User: The target is nucleoid-associated protein MAE_23910 from Microcystis aeruginosa, and the binder is an antibody Fv.

Target sequence: MAQGQGFGFGLGKIKELQDAFQKAQQVQQGAKVLQEELENMEIPGQSENGLVTVYLSGNQEPRGIEIDPALLSQDLEIVAGSILEAMKVAYDASTETMRSKMEELTSGLNIPSM

Starting design: VH: QVQLQESGPGLVKPSETLSLTCTVSGFSLNGGSSHWVRQAPGKGLEWLGVINSNGRTSYNTPFTSRLTISVDTSKNQFSLKLSSVTAADTAVYYCARTHRNALQHWGQGTLVTVSS VL: EIVLTQSPDFQSVTPKEKVTITCRASQSVLKYLHWYQQKPDQSPKLLIKHANELESGIPSRFSGSGSGTDFTLTINSLEAEDAATYYCQQSLAYPFTFGQGTKLEIK

Predicted starting complex, target first:
């Protein structure tokens, strides 16, 4: 009976699509909450010489920079390098925080891997 | 040579405000970050918060409603005020300063006892 | 909040033995993990920063290793003066957090 086989197969597909939609909604809502959490974080990154500190949020929004005046008497290469070092430290930390929290989000939703 | 020294009353009554000052010598507070850390008797280290030279602060979550950290760069000092104290706030209080995000320089610590 | 868990909580050790203390983070802290030594009635002292960089003036018997979530402090030949409590601390993000501490005693 084509109706019975097609209908039974179609109903199984509908349930699979409903389950996937519910999981997608959970991920979407969790992502919204996570974005707010990341925006409220403060992540410091400091240069090797300790003279520059860059602050990023958990989603890499620049929040501030502090430069010790002692740096300003150095060659421009050292000044620029110190700023870049601080940025890299803060960026790496912000990126890892986002990765880790996204992993928690997907793990907590029990996304099927079957 | 960097030196940090905590100062303030060693005895505070419950419900009052604990107030400490850290005086820094051998280094300018115009850059970098200044931290408060405490240790209850026989317990581990607890980070309280930080202030930058431009007044930006971040506090540990349990203390956001009671803790105020301030800085006076002209005096090379930063301060801690913890309101509404209880016996649970009895601890040695350390001021500390980072270098490359590690807490490299520490004060000697000052014991603050919260008691009637 | 990034939780740091140290192991063991306590260890009684014979002089000249190798000692290993571990620190596990609840999320990756990359290399932004630092080790401190605290003797009774003293301030903490920075031993190792950025997982494996030995601080100036610290004896070479101390070393650190690891990255991400798993870190190790090693004392290659324990001396009597090394009896202390050891803490790990992360600086990846505020709030900074400490491990609960590992107390070493001499047998």
């Amino acid at each position: 009976m084509a109706q019975g086989q097609g209908f039974g197969f179609g109903l199984g597909k509908i349930k699979e699509l409903q389950d996937a939609f519910q999981k997608a909604q959970q991920v979407q809502q969790g992502a919204k909450v996570l974005q707010e959490e990341l925006e409220n974080m403060e992540i410091p990154g400091q240069s090797e010489n300790g003279l520059v500190t860059v602050y990023l949020s958990g989603n890499q929004e620049p929040r501030g920079i502090e430069i010790d005046p002692a740096l300003l008497s150095q060659d421009l290469e050292i000044v620029a390098g110190s700023i870049l070092e601080a940025m890299k430290v803060a960026y790496d930390a912000s990126t890892e925080t986002m990765r880790s929290k996204m992993e928690e989000l997907t793990s907590g939703l029990n996304i099927p891997s079957m | 040579q960097v030196q940090l020294q905590e100062s303030g009353p060693g005895l505070v009554k419950p419900s009052e405000t604990l107030s400490l000052t850290c005086t820094v010598s051998g280094f300018s507070l115009n850059g970098g970050s200044s931290h408060w850390v405490r240790q209850a008797p026989g317990k581990g280290l607890e980070w309280l918060g930080v202030i930058n030279s431009n007044g930006r602060t971040s506090y540990n979550t349990p203390f956001t409603s009671r803790l105020t950290i301030s800085v006076d760069t002209s005096k090379n000092q930063f301060s801690l005020k913890l309101s509404s104290v209880t016996a649970a706030d009895t601890a040695v209080y350390y001021c500390a300063r980072t270098h490359r995000n590690a807490l490299q320089h520490w004060g000697q610590g000052t014991l603050v006892t919260v008691s009637s | 909040e990034i939780v740091l868990t140290q192991s063991p909580d306590f260890q009684s050790v014979t002089p000249k033995e190798k000692v290993t203390i571990t620190c596990r983070a609840s999320q990756s802290v990359l290399k932004y993990l630092h080790w401190y030594q605290q003797k009774p009635d003293q301030s903490p002292k920075l031993l190792i920063k950025h997982a494996n960089e030995l601080e100036s003036g610290i004896p070479s018997r101390f070393s650190g290793s690891g990255s991400g979530t798993d870190f190790t402090l090693t004392i290659n030949s324990l001396e009597a003066e090394d009896a202390a409590t050891y803490y790990c601390q992360q600086s990846l993000a505020y709030p900074f957090t400490f491990g609960q501490g590992t107390k070493l005693e001499i047998k």

Where is the site?

Model: It spans strands carrying E42, P44, Q46, Y55 and E66, loops bearing E48 and D68, and a helical face from V89 to K101. Target residues have no prefix, while H: and L: mark the binder's heavy and light chains, each numbered sequentially. All structures and binding effects here are predictions, not experimental findings.

User: Good or bad for binding: L:L30R?

Model: Very bad, by prediction. In CDR-L1, the leucine rests against D92 and E96 on the helix. Arginine might seem suited to those acids, but the variant cannot be placed reliably on the target, so no contacts explain the loss. The starting design remains the parent.

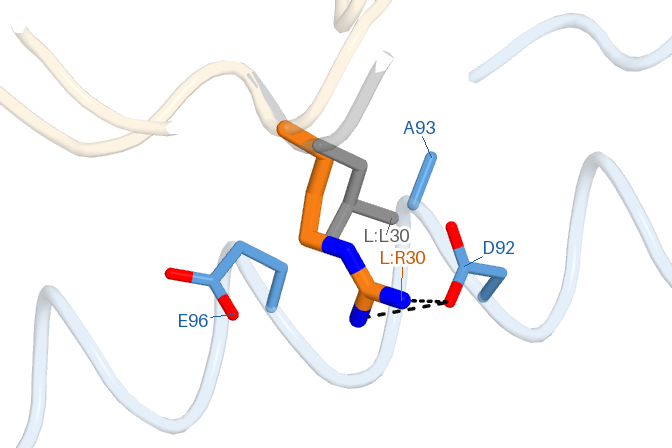
L:L30R beside D92, A93 and E96, with the old side chain gray, the new one orange and target residues blue. Only one of the repeated predictions is pictured each time, with dashes for its possible hydrogen bonds; only those that persist from model to model count as bonds in the text.

User: Tell me whether H:N30V/H:R100N improves affinity.

Model: No, predicted affinity is steady, and the parent stays. Valine in CDR-H1 lies against P69 as asparagine does. In CDR-H3, H:N100 gives up arginine's salt bridge to E48 and backbone hydrogen bond to Q46, while H:N101 loses its bond to P44. Either these contacts matter little or the replacements offset each other.

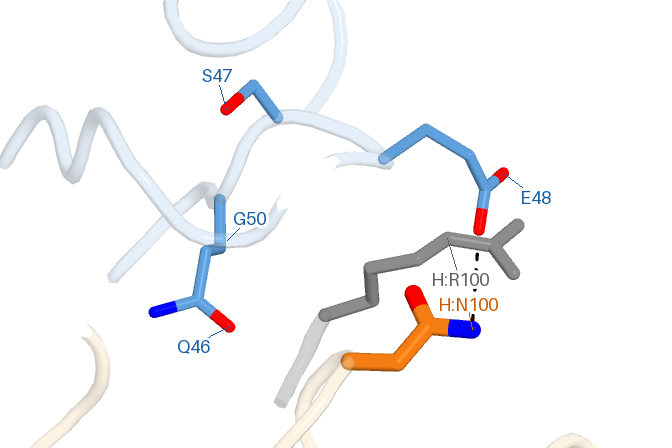
H:R100N with Q46, S47, E48 and G50.

User: Tighter or looser binding after L:Y94W?

Model: Much looser, as modelled. This CDR-L3 tyrosine lies against E42 and P44 and pairs its backbone with that of E42. Tryptophan yields no dependable arrangement of the complex, so excess bulk is only a possible explanation.

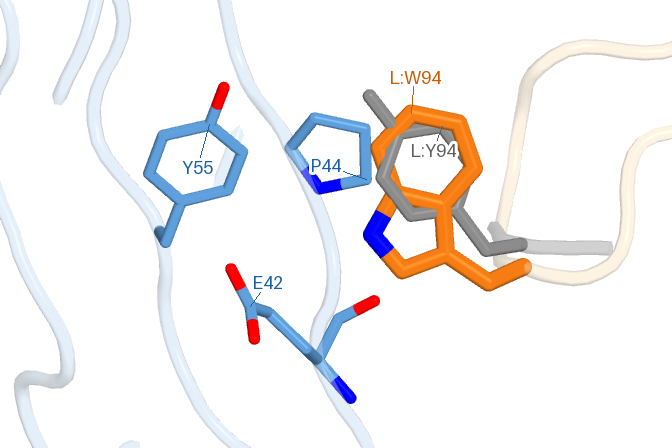
L:Y94W with E42, P44 and Y55.

User: Does H:S33E/H:N54G improve binding?

Model: Yes, in the prediction, and this variant becomes the parent. Serine in CDR-H1 hardly reaches Y55, whereas the longer glutamate leans on it and can accept a hydrogen bond from its hydroxyl. H:R56 also gains contact with Y55, and H:N101 bonds to the Q46 backbone. In CDR-H2, H:G54 only grazes E66, like the asparagine it replaces. The contacts point toward the glutamate, but neither replacement is tested alone.

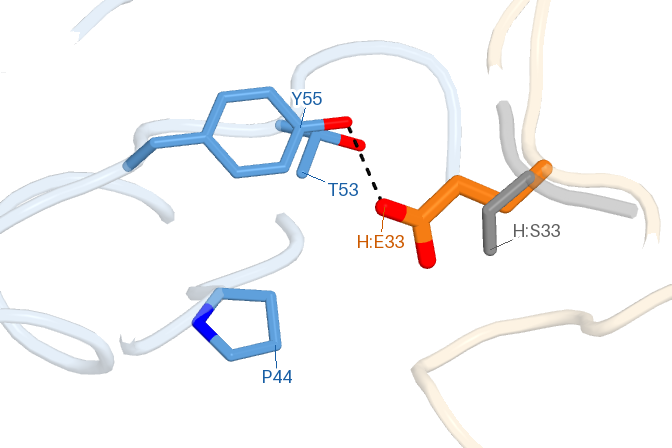
H:S33E with P44, T53 and Y55.

User: Rate H:G31Y/H:R100Y as positive, negative or null for affinity.

Model: Negative, most likely, as computed. In CDR-H1, H:Y31 presses against I67 and D68, where glycine only skims the surface. H:Y100 keeps the backbone bond to Q46 and trades the E48 salt bridge for contact along Q46 to E48. H:H99 gains a bond to the E48 backbone, but H:N30 leaves P69, and H:R56 loses its Y55 contact and its bond to R63. This variant alone cannot apportion the loss.

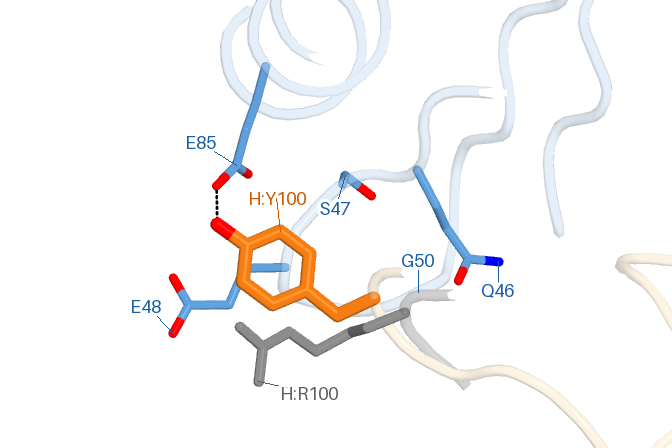
H:R100Y with Q46, S47 and E48.

User: Is H:R56L good or bad for binding?

Model: Very bad, according to the prediction. This CDR-H2 arginine forms a salt bridge with E42, lies against Y55 and R63, and hydrogen-bonds to the R63 backbone. Leucine holds no lasting contact, and H:E33 also stops leaning on Y55. The position appears to need arginine's reach and charged tip.

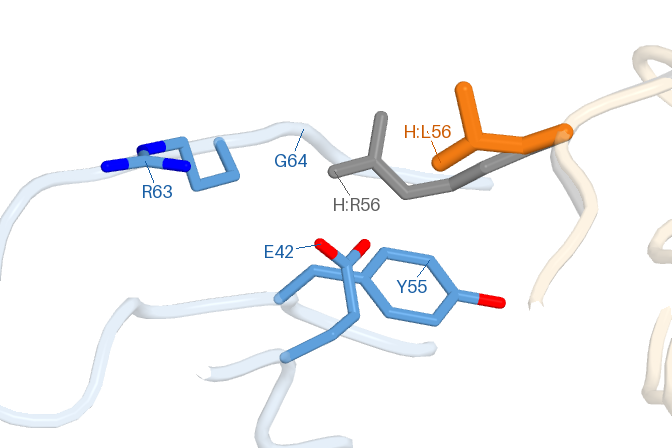
H:R56L with E42, Y55, R63 and G64.

User: Can you tell me whether H:R100Y alone improves affinity?

Model: No, computed affinity is about level, so the parent stays. Tyrosine again keeps the Q46 bond and spreads along Q46 to E48, while H:H99 bonds to the E48 backbone, perhaps making up for the salt bridge. This implicates H:G31Y in the earlier pair's decline.

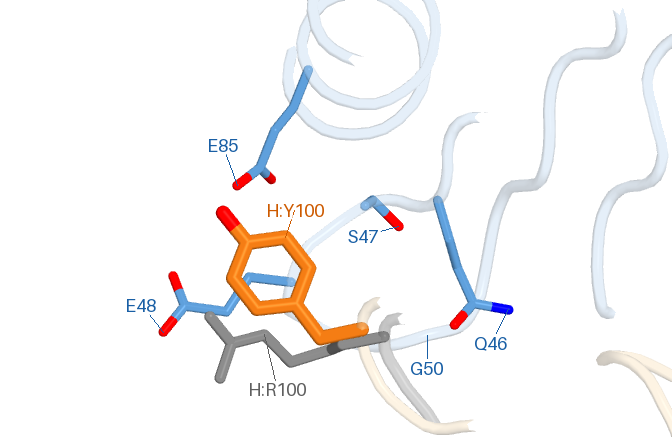
H:R100Y beside Q46, S47, E48 and G50.

User: Is binding tighter or looser with L:Y94N?

Model: Far looser, by prediction. Asparagine keeps the backbone pairing with E42 and the P44 contact, and even adds a hydrogen bond to E42. However, the ring's packing against E42 disappears, L:F96 leaves P44, and H:S53 loses its backbone bond to E66. An extra polar contact seems a poor substitute for the ring.

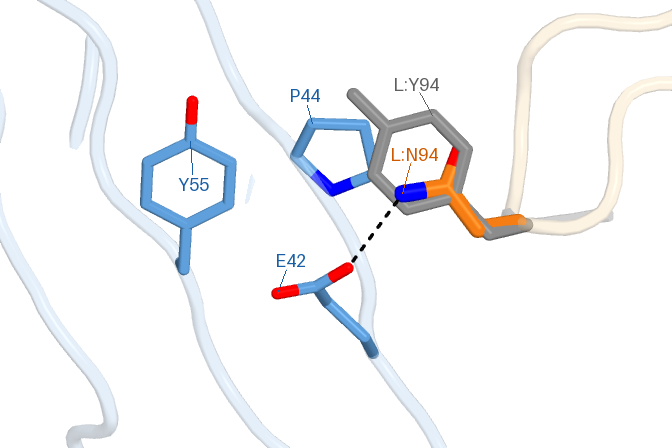
L:Y94N with E42, P44 and Y55.

User: Does H:S53R/L:Y94R improve binding?

Model: No, it makes predicted binding much worse. In CDR-H2, serine's hydrogen bonds to E66 give way to glancing contacts from E66 to P69. L:R94 still meets P44 but loses E42 despite their opposite charges, and L:F96 again leaves P44. Either replacement could be responsible.

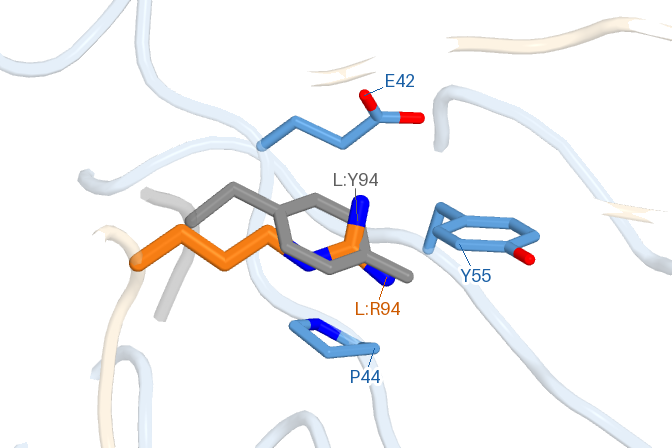
L:Y94R with E42, P44 and Y55.

User: Positive, negative or null for affinity: H:N101L/L:L30G?

Model: Null is the expectation, and neither replacement is kept. In CDR-H3, leucine lies against P44 and Q46 and retains its own backbone bond to Q46, but cannot make asparagine's side-chain bond. L:G30 surrenders most of the contact with D92 and E96, while L:Q27 shifts from S100 to K101. A gain on one chain could be hiding a loss on the other.

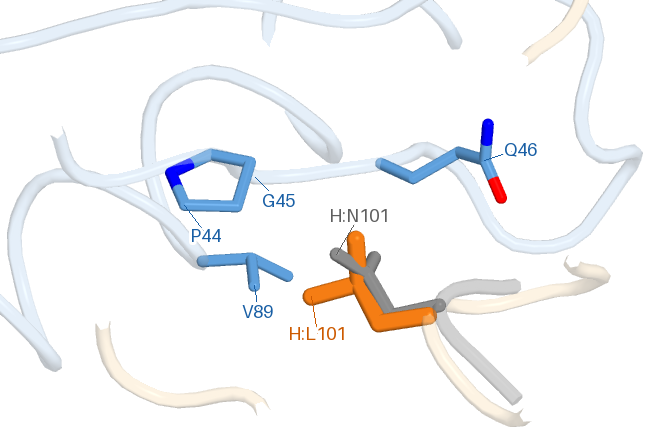
H:N101L with P44, G45, Q46 and V89.

User: Good or bad for binding: H:G31R?

Model: Bad, as modelled. Arginine reaches D68 and P69 and forms a salt bridge with D68, which glycine cannot do. Yet H:N30 loses P69, H:E33 no longer leans on Y55, and L:E53 comes close to the similarly charged E48. As with tyrosine here, a large side chain may unsettle the surrounding interface.

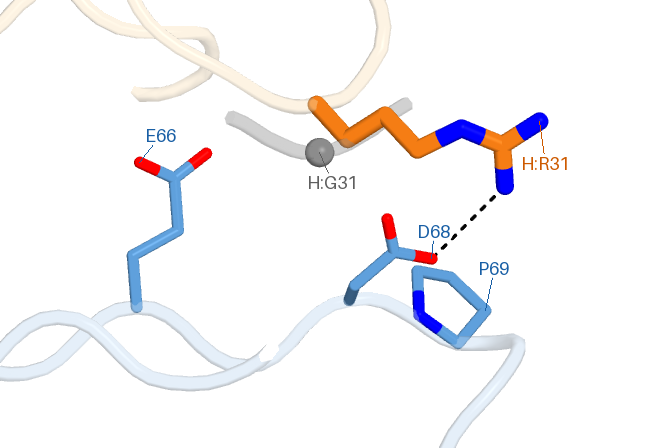
H:G31R with E66, D68 and P69.

User: Tell me whether H:T98A improves affinity.

Model: Yes, predicted affinity improves, and this variant becomes the parent. Neither threonine nor alanine at this CDR-H3 position has a lasting target contact, so the effect looks indirect. H:E33 gains hydrogen bonds to Q46 and T53, and L:Q27 gains one to T97. In exchange, H:E33 packs less against Y55, and H:S53 and H:N101 each lose a bond. The smaller residue may let the loops settle differently.

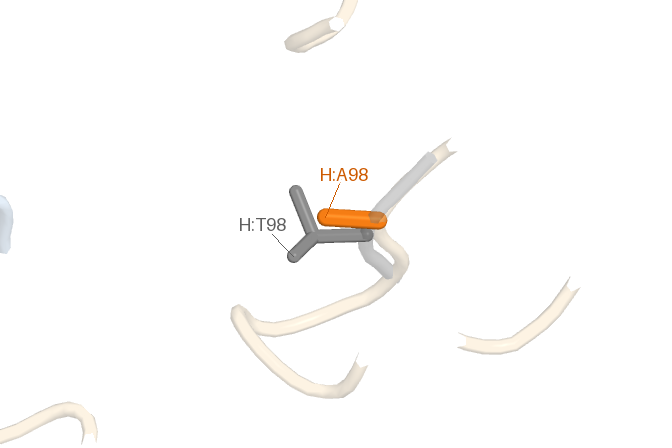
H:T98A, with no target residue near enough to draw.

User: Tighter or looser after L:L92G?

Model: Much looser, in the prediction. This CDR-L3 leucine sits against A93 on the helix, whereas glycine only brushes I43 and A93. L:Q27 also switches from T97 to K101. Removing the side chain probably costs nonpolar packing and may make the loop more flexible.

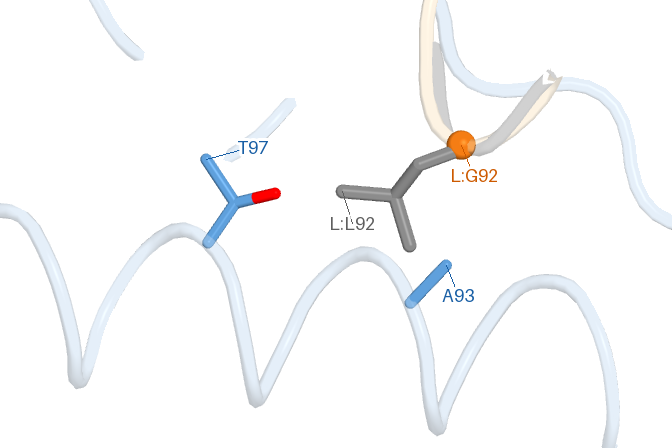
L:L92G with A93 and T97.

User: Does L:N52S improve binding?

Model: No, it is predicted to be roughly neutral, and the parent stays. Neither residue at this CDR-L2 position engages the target consistently. The bond from L:Q27 to T97 disappears, suggesting that it contributes little.

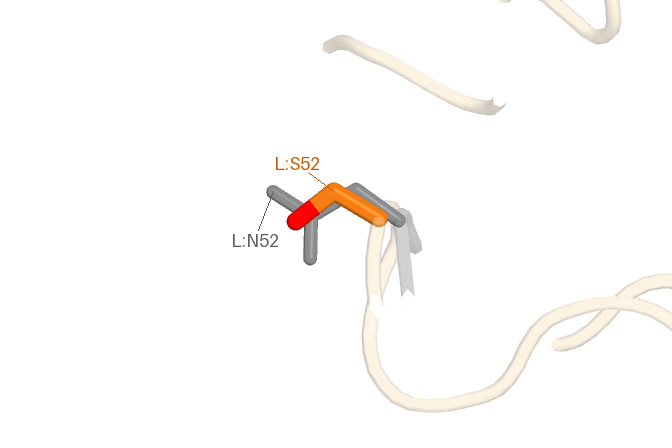
L:N52S, with no target residue close enough to show.

User: Rate H:S53D/L:K31F as positive, negative or null.

Model: Strongly negative, as computed. Aspartate loses serine's hydrogen bond to E66, plausibly because the two acids repel. In CDR-L1, phenylalanine loses lysine's faint contact with E48. H:E33 also loses its bonds to Q46 and T53. The two replacements' shares cannot be separated.

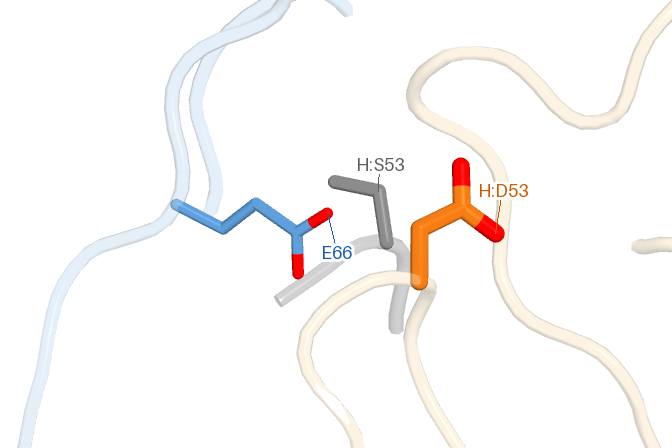
H:S53D beside E66.

User: Which design is best overall?

Model: The one carrying H:S33E/H:N54G/H:T98A. Its predicted binding is far better than the starting design's, with moderate confidence in the modelled interface.

Final design: VH: QVQLQESGPGLVKPSETLSLTCTVSGFSLNGGESHWVRQAPGKGLEWLGVINSGGRTSYNTPFTSRLTISVDTSKNQFSLKLSSVTAADTAVYYCARAHRNALQHWGQGTLVTVSS VL: EIVLTQSPDFQSVTPKEKVTITCRASQSVLKYLHWYQQKPDQSPKLLIKHANELESGIPSRFSGSGSGTDFTLTINSLEAEDAATYYCQQSLAYPFTFGQGTKLEIK

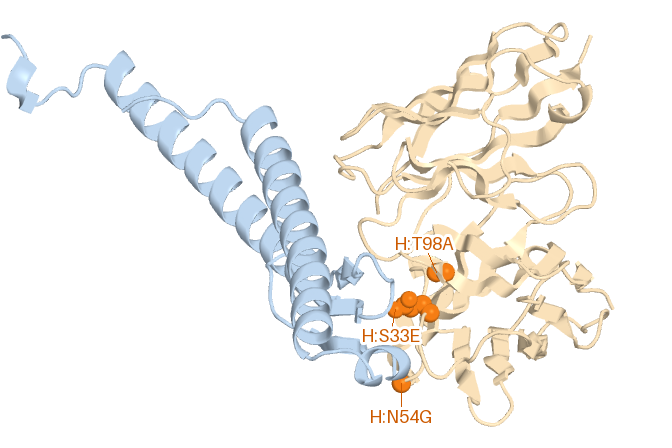
The whole final complex, with the target pale blue, the binder pale orange and side chains that differ from the start as orange spheres.

User: What does this target want from a binder?

Model: On the heavy chain, the predictions favor well-placed polar groups facing the strands: glutamate at H:33 bonding to Q46, T53 and Y55, and arginine at H:56 reaching E42 and R63. A small hydrogen-bond donor at H:53 seems to suit E66, though its replacements appear only in pairs. Away from the contact surface, alanine is favored over threonine at H:98, while at the interface H:100 accepts tyrosine as well as arginine.

On the light chain, they favor close packing, with tyrosine at L:94 against E42 and P44, and leucine at L:92 against A93.

They disfavor bulky residues at H:31, arginine at L:30, and giving up H:R56, L:L92 or L:Y94. Although the site is rich in acids, adding positive charge is not enough, and a new salt bridge can accompany weaker predicted binding when neighboring contacts are lost.